How does a small protein grip a surface where greasy side chains and small alanines lie among long, charged arginines and lysines? Covering the nonpolar atoms sheds water, but a charge buried along with them needs a partner. That is the problem posed by this largely helical site on nucleoside 2-deoxyribosyltransferase from Hyphomicrobiales.

Target sequence: MRSIACVKKSVVEDSQSQPFDRLSKMQFDRIKKLAMVARADEIRRAAERYEIFVAGPFIDINLDKDDPVNASTDAKRLRFHVHQYYRAAGHNLYLGEDVELRTIGEKHYGAAANATFYERHYIADNIDALIVFPAGPGVFCEFGDWATSQHFCRKMLVVIDKEYEGQPSYINDGTAKAAAYNGATIVYEKYSDQAAVLVECDRFIDRLATRARVDQLYGR

The starting binder has an N-terminal loop and two helices: RRRYRWTPELIADLREGYALFEQFAREQRANGDTDPDELDEIDADLRDYRAFKDEVMAEARAQRRR

Predicted complex (target, then binder):
Amino acid sequence: MRSIACVKKSVVEDSQSQPFDRLSKMQFDRIKKLAMVARADEIRRAAERYEIFVAGPFIDINLDKDDPVNASTDAKRLRFHVHQYYRAAGHNLYLGEDVELRTIGEKHYGAAANATFYERHYIADNIDALIVFPAGPGVFCEFGDWATSQHFCRKMLVVIDKEYEGQPSYINDGTAKAAAYNGATIVYEKYSDQAAVLVECDRFIDRLATRARVDQLYGR
Amino acid sequence: RRRYRWTPELIADLREGYALFEQFAREQRANGDTDPDELDEIDADLRDYRAFKDEVMAEARAQRRR
Repeated sequence: MRSIACVKKSVVEDSQSQPFDRLSKMQFDRIKKLAMVARADEIRRAAERYEIFVAGPFIDINLDKDDPVNASTDAKRLRFHVHQYYRAAGHNLYLGEDVELRTIGEKHYGAAANATFYERHYIADNIDALIVFPAGPGVFCEFGDWATSQHFCRKMLVVIDKEYEGQPSYINDGTAKAAAYNGATIVYEKYSDQAAVLVECDRFIDRLATRARVDQLYGR
Repeated sequence: RRRYRWTPELIADLREGYALFEQFAREQRANGDTDPDELDEIDADLRDYRAFKDEVMAEARAQRRR
């Protein structure tokens, strides 16, 4: 970087009394200090680990990504990919298919417990981010339930396949609008464009993490 | 209630960042050009940085014992 203002004075001549040199040095030193403070924040963010629930059509993470169970639709491929992406980043991932959630639900609601009650209880108390790919009847039911609650919606990202954008449908005209009203983030992306979906997921999680740090600062 | 995983790489990065900030603060104090109010701000930020570093080291030790 070439800088008229960043040249430090040698012992040969005292230039620190000149207003131009002092102002430029002060600006450089301030920027340097701010970068050092920001480095601490970046380290803290890099160490943060989130509890992420990924809802969508059925997948089995014990099978290969190309197994028909995981790969028969773009929605399944996408849900599997998002799960693996955040697991590789070191986060804790949760699916409605998880045996652990059934065990928690049976403890709280008994052996006849409804899967929706398991998920509702666990998501409400333990999940930092809820990512939803509404594709299929089971997910539509879950999404419809969550869309009525500000508590769920504030931590909910709904990624609707872009081919449905602007189409009259219960998802667009009912459930998605209700969720947005209650604070959910609604985005439309091609389910085949996994990179674009991950950009939206990363932005959403970053916003939630930022909000949580602000809330903690103000004692919320 | 935010969960953290303190890897050796992150701990090394934190130690380096603190050392650089400490050196910066010494240079600013030695330089006669820095406004006294700015020196106080730098010292406050350095104390906050040190407190964060000490908290991380304690948490990282606790995580290794588990």

Every structure here, and every gain, loss or tie, is an estimate from computation, not a measurement. Each variant is built on and compared with the reference, the best design so far.

We begin with binder Tyr49 to Met, on the second helix, where the ring rests on target Ala40. The swap is predicted to diminish binding. Methionine leaves Ala40 and only grazes target Met36, so a broad ring probably covers the small alanine better than a flexible chain.

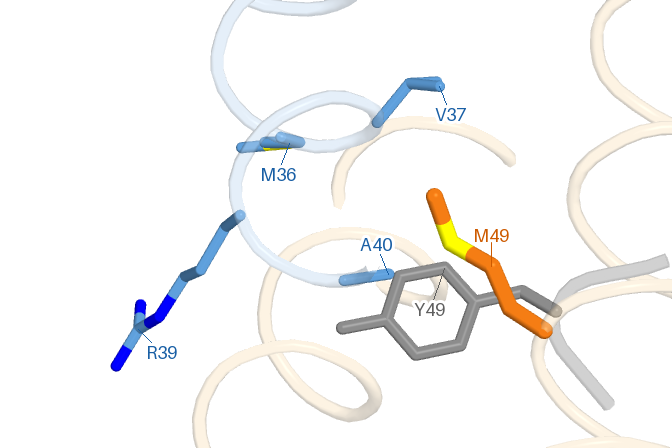
Tyr49 to Met near target Met36 and Ala40, with the old side chain gray, the new one orange and target residues blue. Each close-up shows one of several predicted models, with close polar atoms joined by dashes; only those that persist from model to model count as bonds in the text.

Binder Phe52, a turn further along, lies against target Ala40 and Arg44. Swapping Phe52 to Ser leaves the design behind in the prediction. Serine hydrogen-bonds to Arg44, and binder Glu55 gains a salt bridge to it, while binder Asp13 loses one to target Arg39. The new polar contacts apparently cannot repay the lost packing.

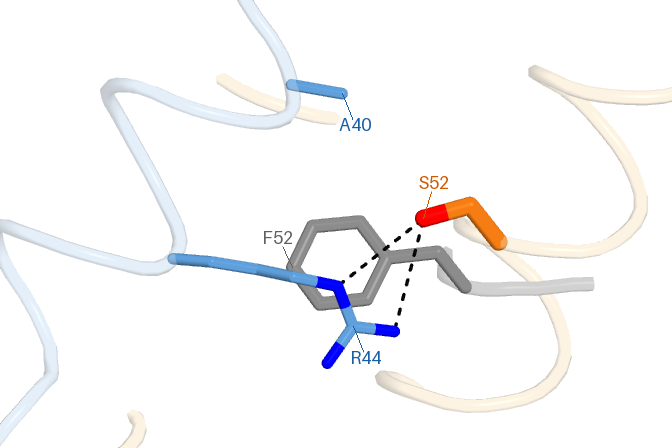
Phe52 to Ser beside target Ala40 and Arg44.

Next come binder Arg5 to Leu, Trp6 to Tyr and Asp43 to Glu. In the loop, Arg5 lies on target Arg49 and hydrogen-bonds to the backbone of target Ala47 and Gly90, while Trp6 covers target Ile43 and Ala47. Asp43, on the second helix, has no lasting target contact. The combination is predicted to boost binding, and all three swaps enter the reference.

Leu5 keeps the Ala47 and Arg49 contacts, and binder Arg3 takes over the bond to Gly90. Tyr6 retains Ala47, binder Phe52 now reaches Ile43, and Glu43 stays clear of the target. Removing a positive charge beside Arg49 may help, but no swap can be credited individually.

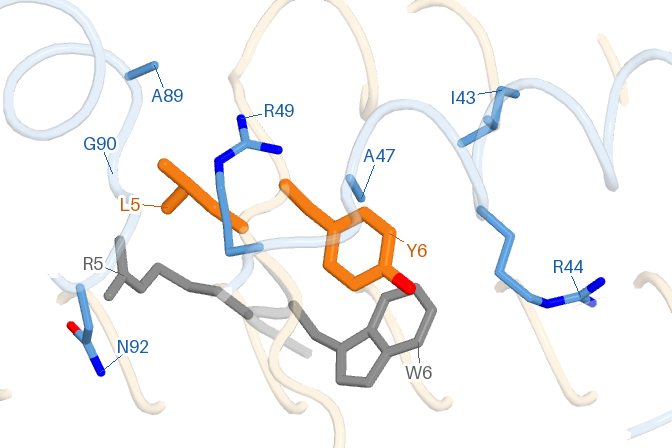
Arg5 to Leu and Trp6 to Tyr near target Ile43, Ala47, Arg49 and Gly90.

On this new reference, binder Tyr49 to Met again replaces the ring lying on target Ala40. The variant comes out far behind in the prediction. Methionine just brushes target Met36, and binder Leu10 loses target Ile43. Seeing a loss in both backgrounds strengthens the case for a ring here.

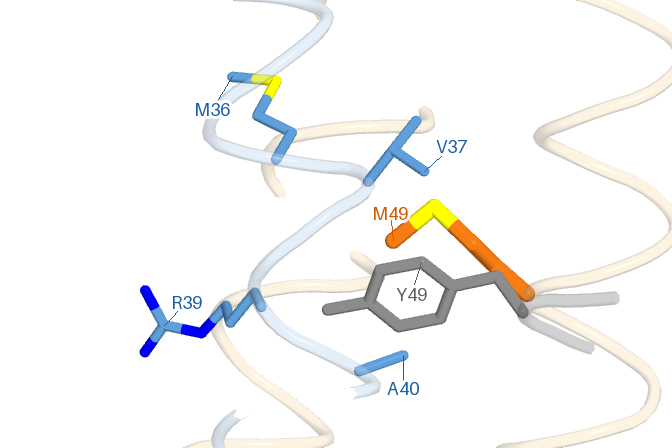
Tyr49 to Met with target Met36, Val37, Arg39 and Ala40.

Consider binder Leu14 to Asp, Phe24 to Asp and Ile42 to Val together. On the first helix, Leu14 touches target Ile43, and Phe24 spans target Asp29, Lys32, Lys33 and Met36; on the second, Ile42 meets Lys33. Predicted binding diminishes sharply. No reliable pose emerges, so new contacts cannot be read, though burying carboxylates in place of hydrophobic groups is plausibly costly.

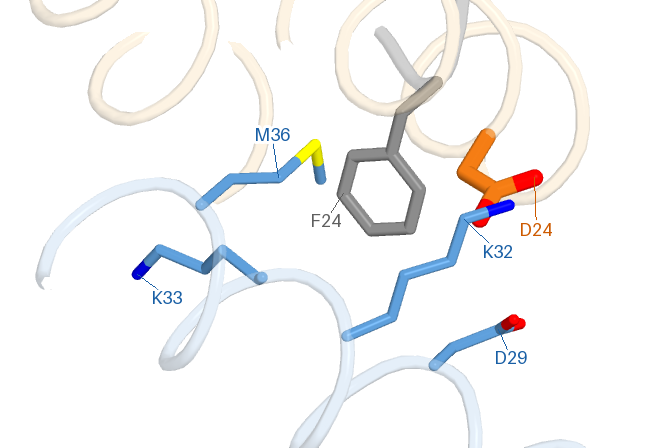
Phe24 to Asp, overlaid on the earlier pose, near target Asp29, Lys32, Lys33 and Met36.

Binder Asp45 to Arg reverses a charge on the second helix, where the aspartate pairs with target Lys33 and touches target Val37. The prediction puts this variant behind. Arginine keeps Val37 but forfeits the salt bridge, which suggests that Lys33 wants an acidic neighbor.

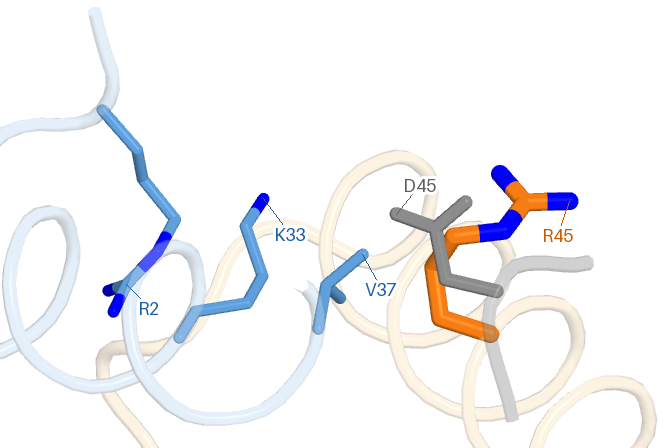
Asp45 to Arg beside target Lys33 and Val37.

Binder Phe24 to Lys replaces the ring spread across target Asp29, Lys32, Lys33 and Met36. This is predicted to diminish binding greatly. The new lysine touches only Lys32, binder Phe21 loses target Val37, and binder Glu41 loses its salt bridge to Lys33. A narrow cation among lysines seems to unsettle the surrounding interface.

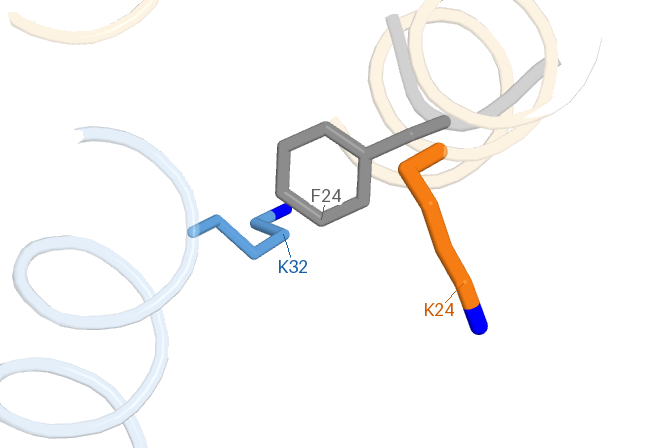
Phe24 to Lys near target Lys32, with the old binder overlaid on the new pose.

Binder Phe24 to Tyr adds a hydroxyl to that same ring. The variant comes out behind in the prediction. Tyrosine hydrogen-bonds to the backbone of target Asp29 and keeps most of the packing, but loses target Lys32, while binder Leu10 slips off target Ile43. Accommodating the hydroxyl may cost more than its bond returns.

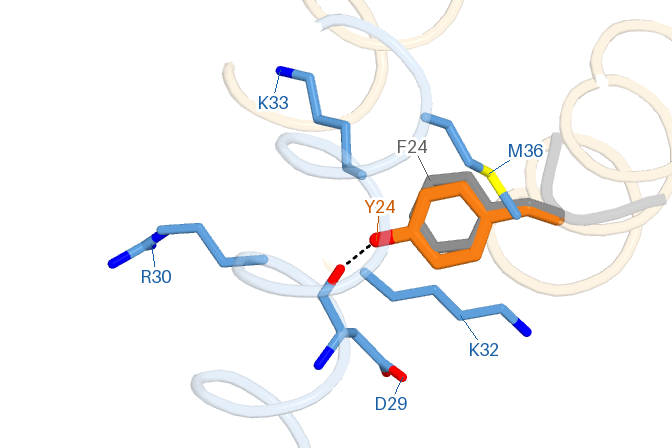
Phe24 to Tyr among target Asp29, Lys32, Lys33 and Met36.

Now take binder Arg2 to Lys, Gln28 to Lys and Phe52 to Ile. Arg2, in the loop, pairs with target Glu48; Gln28, on the first helix, hydrogen-bonds to target Asp29; and Phe52 covers target Ala40, Ile43 and Arg44. The set falls far behind in the prediction. Lys2 preserves its salt bridge, Lys28 gains one to Asp29, and Ile52 loses Ile43. The missing ring is a suspect, but these modest contact changes do not explain so large a drop.

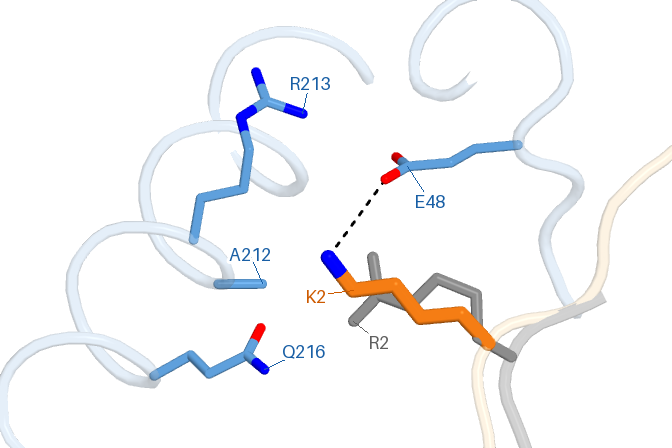
Arg2 to Lys near target Glu48 and Gln216.

Binder Tyr6 to Leu changes the loop residue resting on target Ala47. A large loss of binding is predicted, and no dependable pose remains. Since the swap stands alone, position 6 evidently matters more than its modest contact suggests. Tryptophan and tyrosine both support a pose, perhaps because a large ring braces the loop.

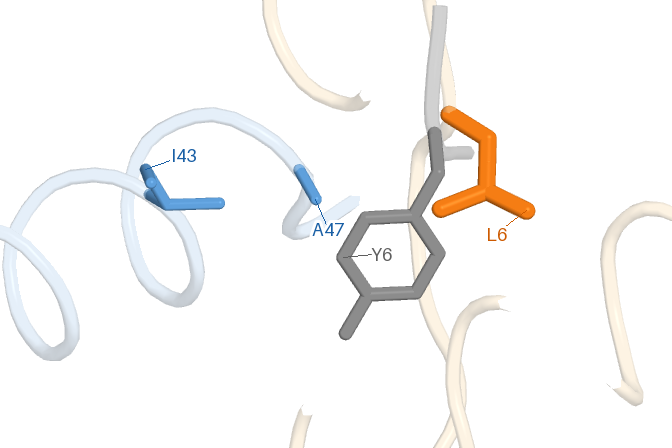
Tyr6 to Leu, overlaid on the earlier pose, near target Ile43 and Ala47.

In the loop between the helices, binder Asp33 to Leu alters a residue that only skims target Arg22. The prediction is about level, and the reference stays. Leucine finds no lasting partner, consistent with a peripheral position.

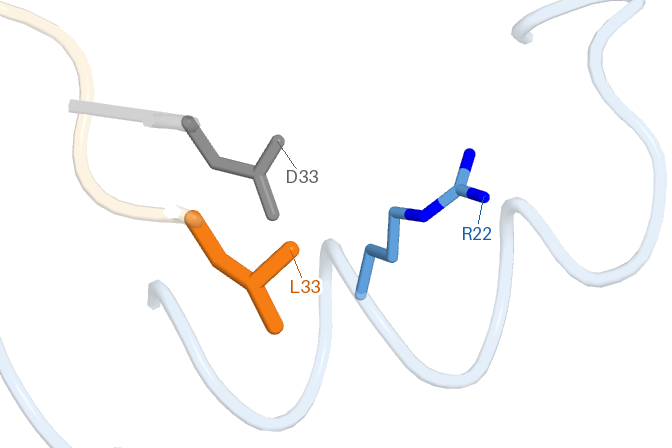
Asp33 to Leu near target Arg22.

Binder Leu20, on the first helix, makes glancing contact with target Met36 and Arg39. Leu20 to Glu comes out ahead in the prediction and joins the reference. Glutamate forms a salt bridge to Arg39, which binder Glu16 also engages. A hydrophobic group that buried little has probably given way to a useful charge.

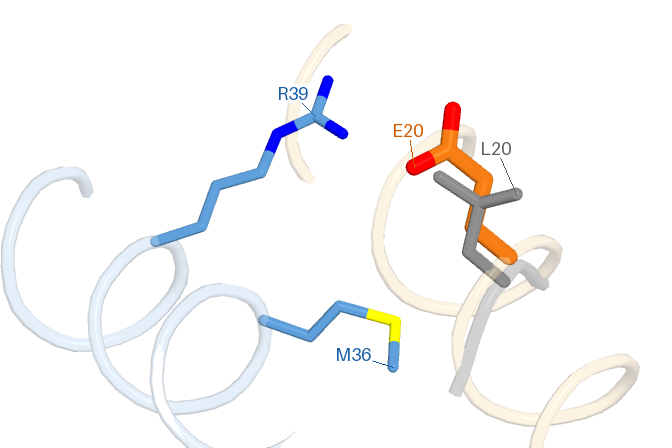
Leu20 to Glu beside target Met36 and Arg39.

Another variant combines binder Tyr6 to Arg, Glu16 to Asp and Gln28 to Leu. The old residues respectively cover target Ala47, pair with target Arg39 and hydrogen-bond to target Asp29. Together the swaps are predicted to diminish binding severely, leaving no trustworthy pose. Losing Tyr6 could suffice, although the shorter acid and the missing amide may contribute.

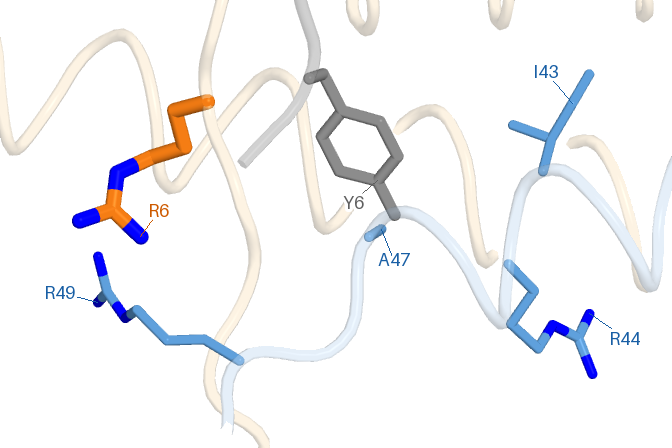
Tyr6 to Arg near target Ile43, Arg44, Ala47 and Arg49.

What about binder Tyr6 to Ile, Glu41 to Gly and Ile42 to Val? Tyr6 sits on target Ala47, while on the second helix Glu41 bridges target Arg30 and Lys33, and Ile42 leans on Lys33. This variant lands far behind in the prediction, without a credible pose. It removes a ring and an acid and puts flexible glycine in a helix, any of which could hurt.

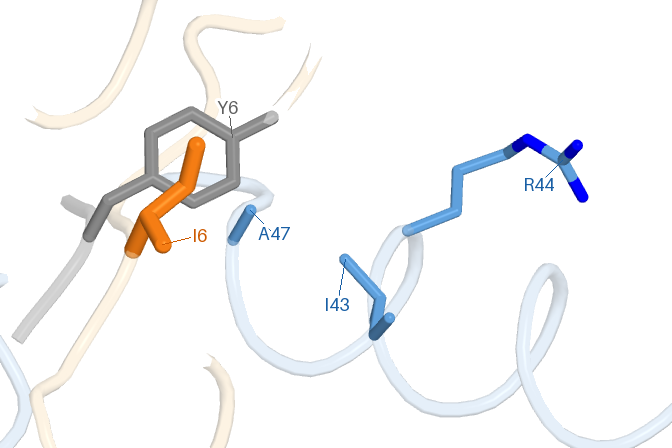
Tyr6 to Ile near target Ile43, Arg44 and Ala47.

Binder Phe52 to Leu keeps a hydrophobic side chain over target Ala40, Ile43 and Arg44. Binding is predicted to diminish. Leucine reaches only Arg44. Taken with serine, this suggests that the position needs the breadth of a ring, and that greasiness alone is insufficient.

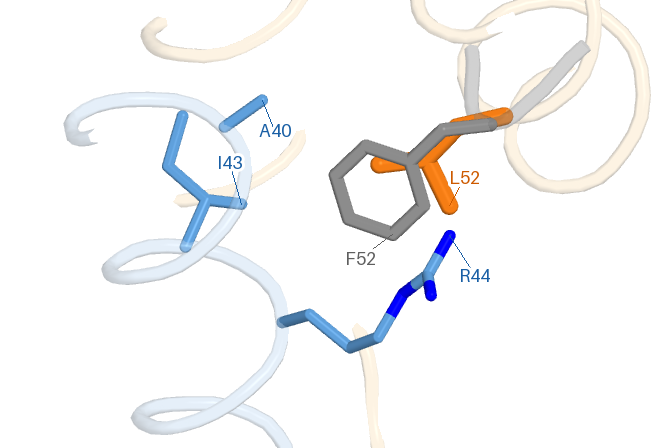
Phe52 to Leu beside target Ala40, Ile43 and Arg44.

Binder Tyr6 to Phe, Leu14 to Ile and Phe24 to His change the residues on target Ala47, target Ile43 and the patch from target Asp29 to Met36, respectively. The prediction places the variant far behind, and its pose is too uncertain to interpret. Histidine is smaller and more polar than phenylalanine and may suit that patch poorly, but we cannot tell whether the other swaps would be tolerated alone.

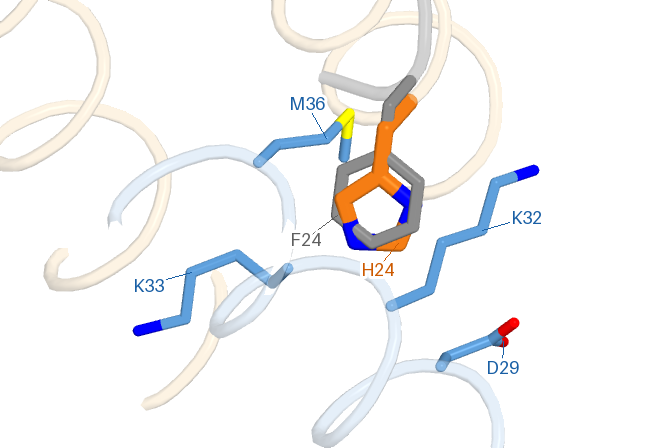
Phe24 to His, overlaid on the earlier pose, near target Asp29, Lys32, Lys33 and Met36.

Binder Asp33 to Val replaces a loop residue that, in the current reference, forms a salt bridge with target Arg22. Predicted binding is essentially unchanged, so the reference stands. Valine makes no stable contact. As with leucine, the aspartate seems dispensable, perhaps because a salt bridge exposed to water is worth little.

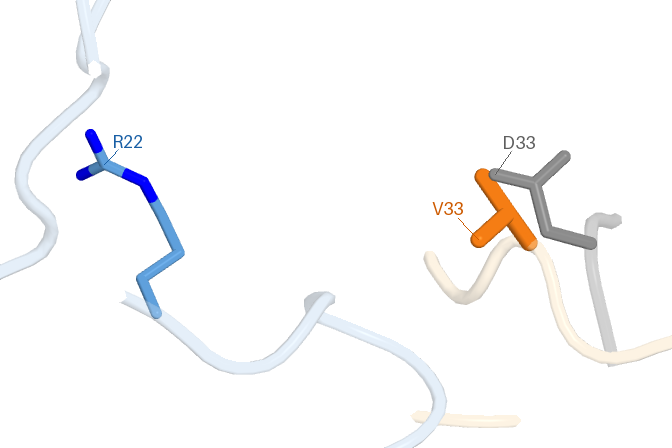
Asp33 to Val near target Arg22.

The best design overall carries Arg5 to Leu, Trp6 to Tyr, Leu20 to Glu and Asp43 to Glu. It comes out far ahead of the start in the prediction, with a confidently modelled interface.

Its sequence is: RRRYLYTPELIADLREGYAEFEQFAREQRANGDTDPDELDEIEADLRDYRAFKDEVMAEARAQRRR

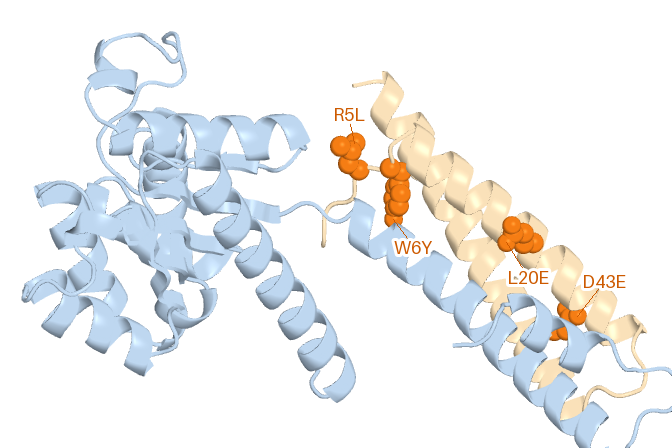
The whole final complex, with the target pale blue, the binder pale orange and side chains that differ from the start as orange spheres.

For this target, the predictions favor broad rings over the nonpolar surface: binder Phe24 across target Met36 and the neighboring lysines, Tyr49 on target Ala40, Phe52 across target Ala40, Ile43 and Arg44, and Tyr6 on target Ala47. Binder Leu10, Leu14 and Phe21 complete the modelled packing, and the N-terminal loop pairs its backbone with target Ala47 and Arg49, though these features are not tested singly.

Around that packing, the predictions favor acids, particularly binder Glu20 facing target Arg39 and Asp45 facing target Lys33, while binder position 33 tolerates either aspartate or a hydrophobic residue. They argue against replacing the rings with aliphatic or small polar side chains, adding a hydroxyl at binder position 24, and placing positive charges beside the target's lysines.